# Shaping a minibinder against an alpha/beta hydrolase fold

The target is an alpha/beta hydrolase fold protein from Streptomycetaceae, possibly a single domain of it.

Target sequence: MGLRLLLCPMLDDRGSTFSSHQMTGLGVWDLTSNTTAWQALLGDRHGAADLPPYAAPARATDLSGLPPAYVEVGSAEMFRDEDVAYADAIWQAGGQAELHVWPGACHGFDGLAPRAALSRDAREARTRWRRRLLAQSGTGNRPGAGADGRHT

Starting binder, 93 residues: GRITAEEIFEYVAEKDEGTELDVEEVLAYVDENDDEPADSPAMILMRLWLSVQVVSLAQYPAEGLSEEDRADIREILRGMVEAAFARAEEARR

Here is the predicted structure of the unmutated complex.
Amino acid sequence: MGLRLLLCPMLDDRGSTFSSHQMTGLGVWDLTSNTTAWQALLGDRHGAADLPPYAAPARATDLSGLPPAYVEVGSAEMFRDEDVAYADAIWQAGGQAELHVWPGACHGFDGLAPRAALSRDAREARTRWRRRLLAQSGTGNRPGAGADGRHT
Amino acid sequence: GRITAEEIFEYVAEKDEGTELDVEEVLAYVDENDDEPADSPAMILMRLWLSVQVVSLAQYPAEGLSEEDRADIREILRGMVEAAFARAEEARR
């Protein structure tokens, strides 16, 4: 089974969260940019009620049985709320997710300022998470491990 | 040369059996198999679009998707890759 490392992911074609509108006209990536990108990806299907869920991950209705996820996002970016909601939906489905919302960080902060202390902290957190999950996978089973949505 | 959407899709499908599915690893694979600079606007946009597809593929093990659905995903990925490289070509003018 794989691990899912989701860094400031773009998940929801609908653009309806508070953070989406909060960031309109601001910074690196805003609602206008996001709408344009989804339009380019999905064309006439963008926003459609019957869009297949694999075309926009936030539309998935069953997040049970998926590999563990690490979700990272900045507090000052439009993806904040949709990424928090994705982690929460995983937990509601009985799955495993770790969530880091980095205070004051914008979209792509690690790539824009890789030597910043916050960017170093974010990279270290990802590495620690991966080590922890690989150690769990390799060192034995917890009671009910096969029932918690993790597979080997 | 230029990496194809099919090469990206097959790489991601192989990683589904690994310990990690990660947009950064997919971008590194693209960088190794294409001449486009990693910090170009095209690659930044590619990163965003690949996160959609990597997350979607990880939500649906191969047995959970019909052949029609997999074909649709490949077409969506192909369109994304073509759009990103078209923007790169326009920028070079």

The site is largely hydrophobic, taking in target Met10, Trp29, Leu41, Tyr54, Pro57 and Tyr86, and the binder meets it mainly with helices 3 and 4. All structures and binding outcomes here are computed predictions, not laboratory measurements.

Each round alters the baseline, the best design so far, and only changes that rank higher are kept. Residues belong to the binder unless marked as the target's.

## The loop and helix 4 around target Tyr54

Q: Loop residue Leu65 grazes target Tyr54. What does L65V do?

A: The design ranks lower, and no reliable binding arrangement emerges. So faint a contact hardly explains this, though branched valine may suit the loop poorly.

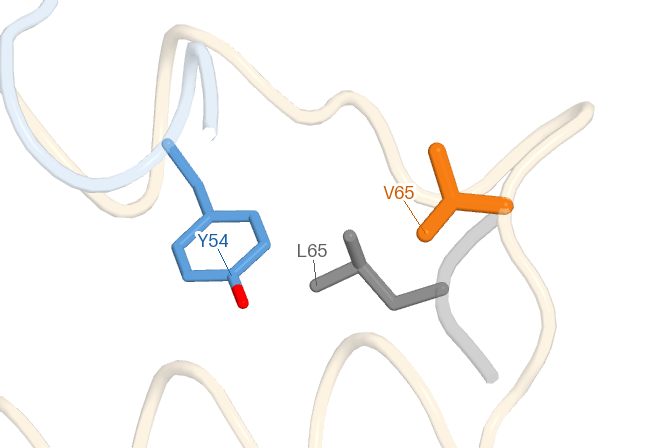
L65V overlaid on the earlier pose beside target Tyr54, with the old side chain gray, the new one orange and the target blue. Each close-up shows one of several predicted models, with close polar atoms joined by dashes; some don't hold up in repeat predictions, and the text doesn't count them.

Q: Tyr60, in the same loop, rests against target Pro53 and Tyr54. How does Y60L fare?

A: It ranks lower, and the binder cannot be placed with confidence. Leucine probably fits these two rings less well than a flat aromatic side chain does.

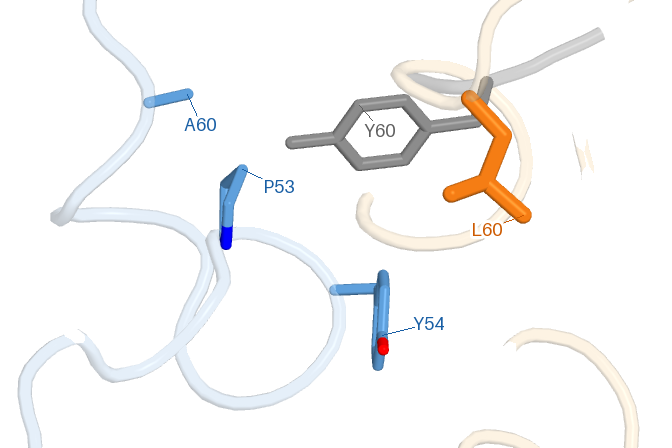
Y60L with target Pro53, Tyr54 and Ala60.

Q: Asp69 on helix 4 also lies against target Tyr54. What follows from D69L?

A: The ranking falls, with the binder's placement left uncertain. A polar group may be preferred near the tyrosine's hydroxyl.

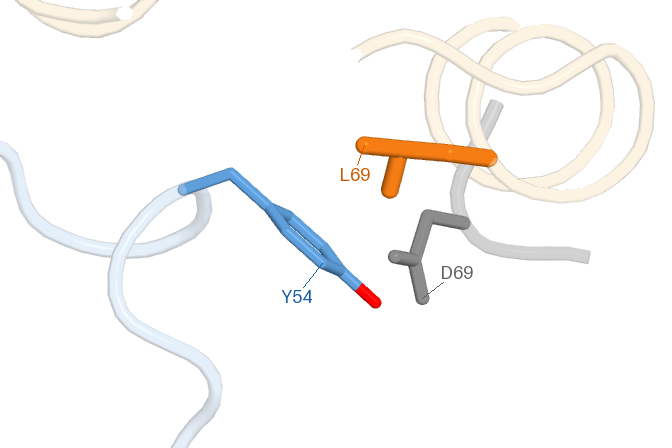
D69L overlaid on the earlier pose, beside target Tyr54.

## The flanks of helices 3 and 4

Q: Arg47 on helix 3 has no lasting target contact. Does R47K matter?

A: The rank is about the same, so arginine stays. Lysine keeps the positive charge and likewise finds no partner, while Leu48 loses target Phe79.

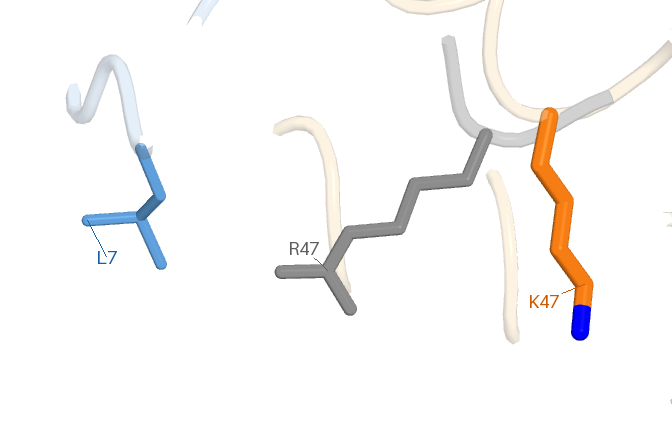
R47K with target Leu7.

Q: Gly79 on helix 4 makes no consistent contact. What comes of G79R?

A: This design ranks higher and becomes the baseline. Arg79 lies along target Leu41 and hydrogen-bonds to the backbone of target Ala40 and Leu41. Its length and hydrogen-bond donors probably let it use carbonyls that glycine cannot reach.

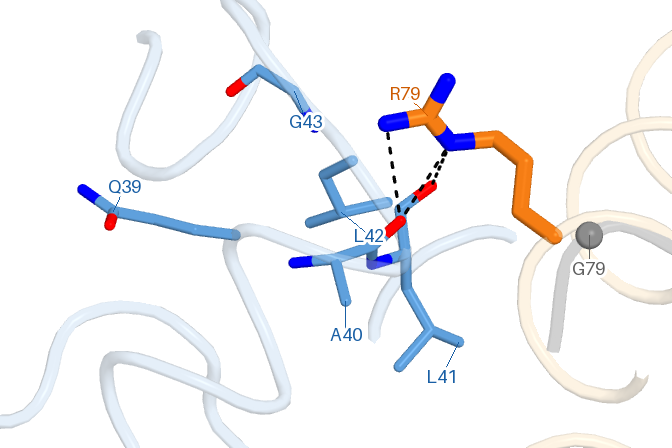
G79R with the target stretch from Gln39 to Gly43.

## Helix 3 and the loop beyond it

Q: Gln59 ends helix 3, touching target Pro57, Leu63 and Tyr86 and hydrogen-bonding to that tyrosine. What happens with Q59A?

A: It ranks higher and is kept. The binder shifts, and Ala59 nestles against target Leu6, Pro57 and Tyr86, with backbone hydrogen bonding to target Arg4 and Tyr86. Glu24 gains a salt bridge to target Arg126, while Leu48 and Trp49 leave target Met10. The smaller side chain probably lets the helix sit closer.

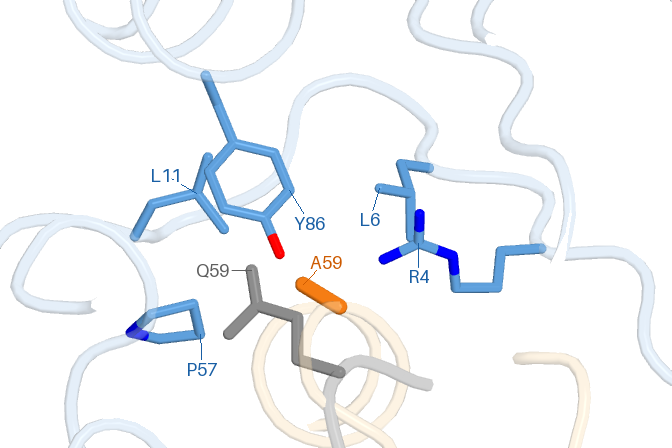
Q59A with target Arg4, Leu6, Pro57 and Tyr86, the old binder overlaid on the new pose.

Q: Tyr60 now touches target Pro53, Tyr54, Pro57, Ala60 and Leu63. What does removing its hydroxyl with Y60F do?

A: The variant ranks lower. The binder moves, and Phe60 retains only target Pro53 and Tyr54. The hydroxyl may help seat the ring in this baseline, though no hydrogen bond is seen.

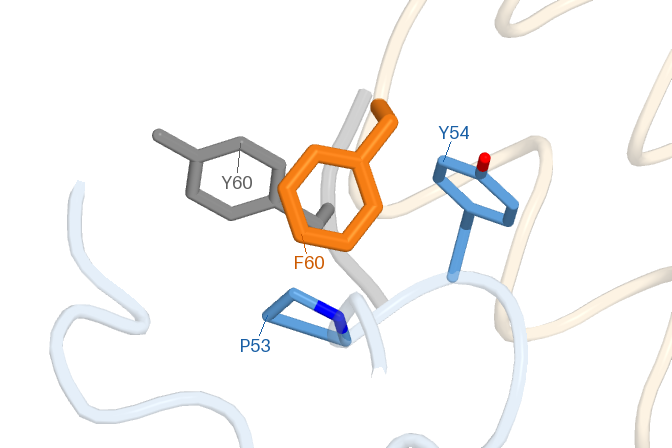
Y60F with target Pro53 and Tyr54, the old binder overlaid on the new pose.

Q: Ala59 sits among target Leu6, Pro57 and Tyr86. How does A59F compare?

A: It ranks below the baseline. Phe59 touches only target Leu66 in a shifted complex, and this position's hydrogen bonds and the Glu24 salt bridge disappear. The ring is probably too bulky for alanine's niche.

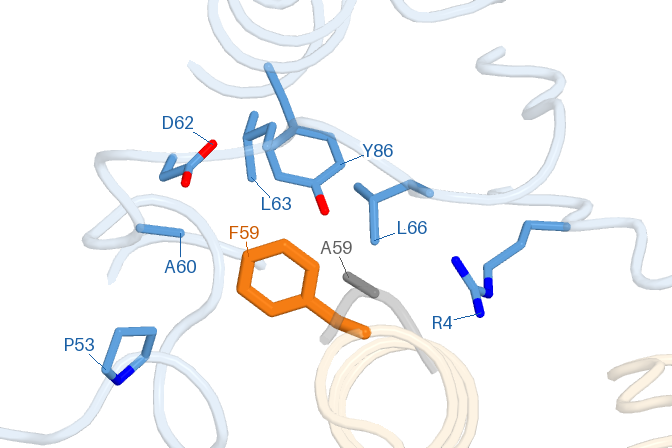
A59F with target Arg4, Leu63, Leu66 and Tyr86, the old binder overlaid on the new pose.

Q: Leu57 on helix 3 just brushes target Tyr54. What is the effect of L57E?

A: The design ranks far lower. Glu57 finds no stable partner, the binder shifts, and Val52 loses target Trp29, Phe79 and His107. Leucine's own contact cannot account for this, but a charge here may disturb the binder's internal packing.

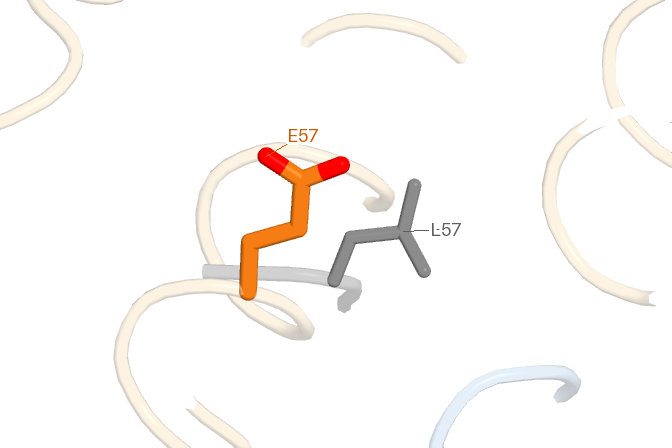
L57E, the old binder overlaid on the new pose, with no target residue near enough to draw.

Q: Gln53 on helix 3 leans on target Leu41. Where does Q53S land?

A: Roughly level with the baseline, which stays. Ser53 makes no lasting contact, suggesting that glutamine's contributes little.

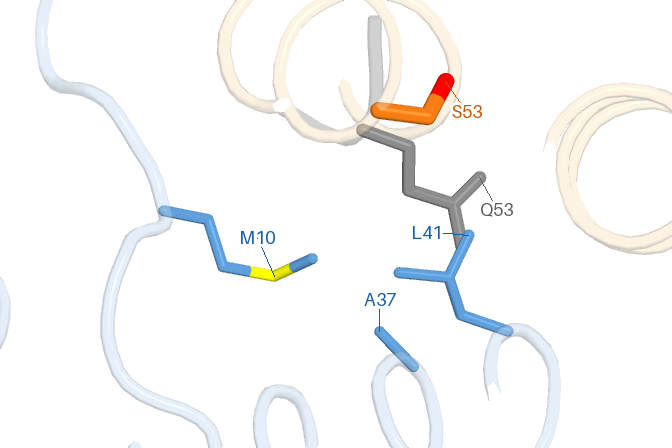
Q53S with target Met10, Ala37 and Leu41.

Q: What about Q53F, at the same contact with target Leu41?

A: This ranks lower. Phe53 holds no contact either, and the binder moves, taking Trp49 and Val52 off target Trp29. Since serine is tolerated, the ring's bulk or hydrophobicity is the likelier cause.

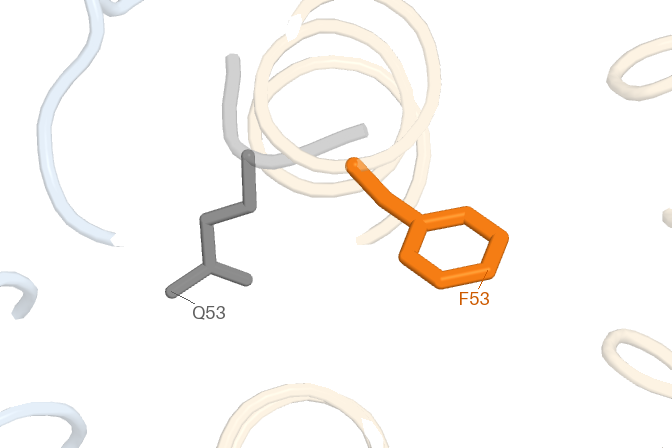
Q53F, the old binder overlaid on the new pose, with no target residue near enough to draw.

Q: Leu65 now rests against target Tyr54. How does L65V fare on this baseline?

A: Again it ranks lower. Val65 loses the tyrosine and Pro61 loses target Leu66, although Ile76 picks up target Tyr54. Leucine's reach and shape may help position the loop.

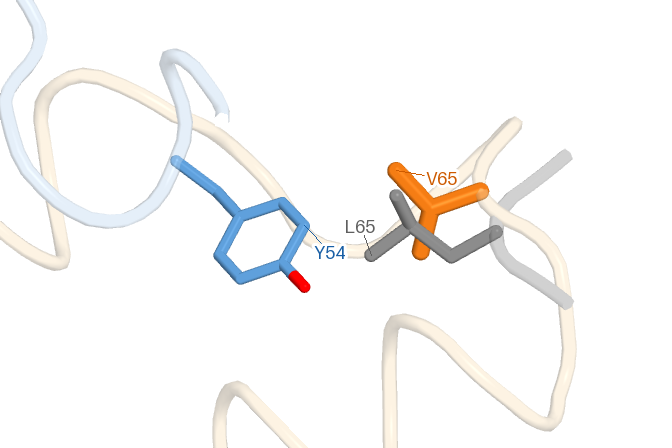
L65V beside target Tyr54.

## Along the target's strand and neighboring loops

Q: Val55 on helix 3 contacts target Leu6 and Pro9. What does V55S bring?

A: A higher rank and a new baseline. Ser55 keeps both contacts and hydrogen-bonds to the backbone of target Leu7, while Val23 and Glu24 gain target Leu5. A small hydroxyl-bearing side chain probably suits the strand's available backbone.

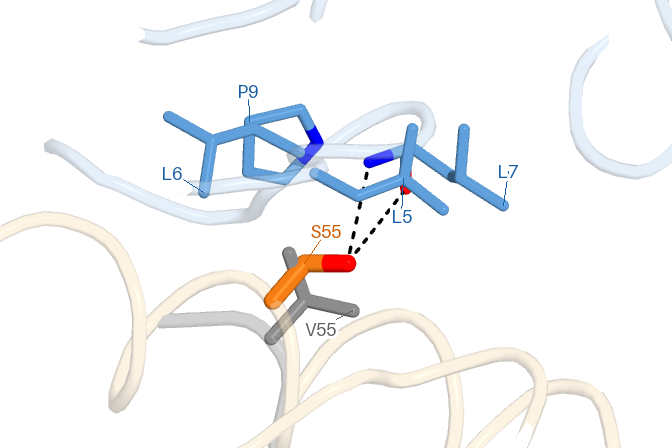
V55S with target Leu5, Leu6, Leu7 and Pro9.

Q: Trp49 on helix 3 touches target Trp29 and Ala37, and Tyr60 touches target Pro53, Tyr54, Pro57, Ala60, Leu63 and Leu66. What do W49M and Y60F do together?

A: The rank is essentially unchanged, and neither is kept. Met49 has no stable contact, Phe60 gives up target Leu63 and Leu66, and Leu65 gains target Tyr54. The contacts do not explain why the pair is tolerated when Y60F alone ranks lower on an earlier baseline.

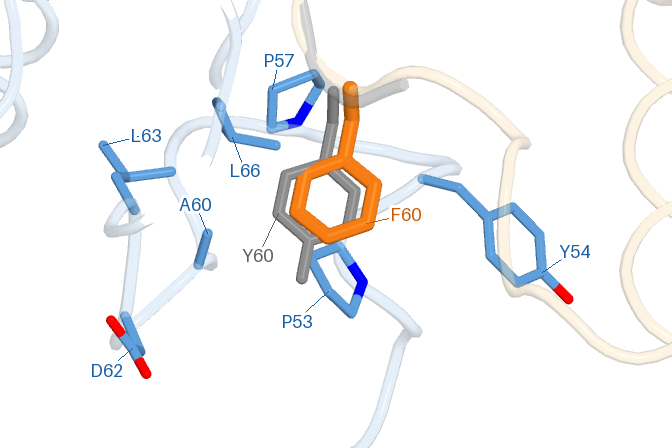
Y60F with target Pro53, Tyr54, Pro57, Ala60, Leu63 and Leu66.

Q: Ser55 touches target Leu6 and Pro9 and bonds to target Leu7. What results from S55L?

A: The design ranks lower. Leu55 touches all three but cannot form serine's hydrogen bond, and Val23 and Glu24 lose the strand. As with valine, hydrophobic contact seems a poor substitute for that bond.

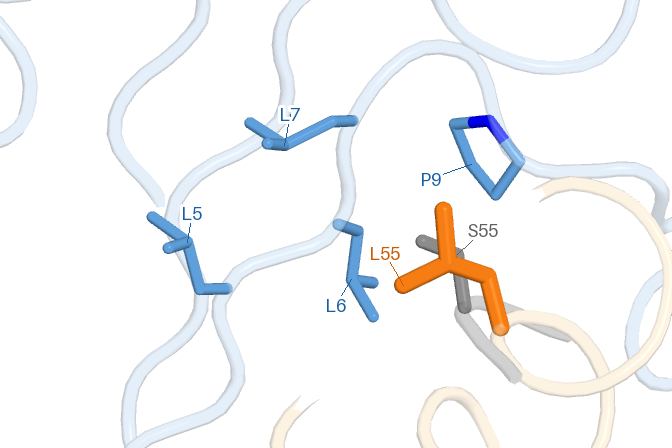
S55L with target Leu5, Leu6, Leu7 and Pro9.

Q: Loop residue Thr19 has no regular contact, while Val52 on helix 3 meets target Met10, Trp29, Phe79 and His107. How do T19G and V52Q fare together?

A: They rank higher, and both are kept. Gln52 retains valine's neighbors, adding a hydrogen bond to target His107 and a backbone-to-backbone one with target Met10. Gly19 only skims target Gly2. The new bonds could explain the gain, as could a more flexible loop, but this round cannot separate the changes.

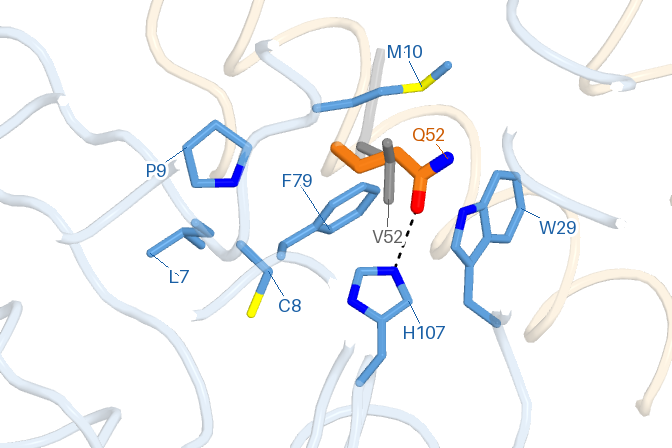
V52Q with target Met10, Trp29, Phe79 and His107.

## The whole interface

The best design carries T19G, V52Q, V55S, Q59A and G79R. It ranks far higher than the start, and its interface is confidently predicted.

Final sequence: GRITAEEIFEYVAEKDEGGELDVEEVLAYVDENDDEPADSPAMILMRLWLSQQVSSLAAYPAEGLSEEDRADIREILRRMVEAAFARAEEARR

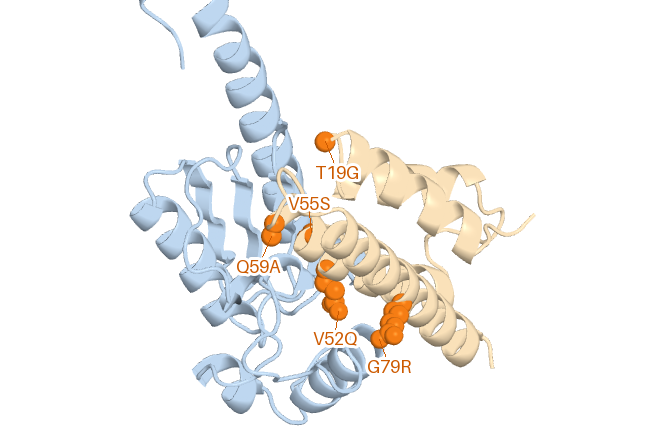
The final complex, target pale blue and binder pale orange, with side chains that differ from the start as orange spheres.

The predictions favor a closely seated helix 3 that combines packing with hydrogen bonds: small Ala59 by target Tyr86, small polar Ser55 at the strand, and Gln52, tested only alongside Gly19, by target His107.

They also favor aromatic Tyr60, hydrophobic Leu65 and polar Asp69 around target Tyr54, with long Arg79 reaching the backbone of target Leu41. Acidic Asp22, Glu24 and Asp72 pair with target arginines, though none is varied.

Changes to avoid are bulky hydrophobic residues at binder positions 53, 55 and 59, leucine at 60 or 69, valine at 65 and, above all, glutamate in place of Leu57.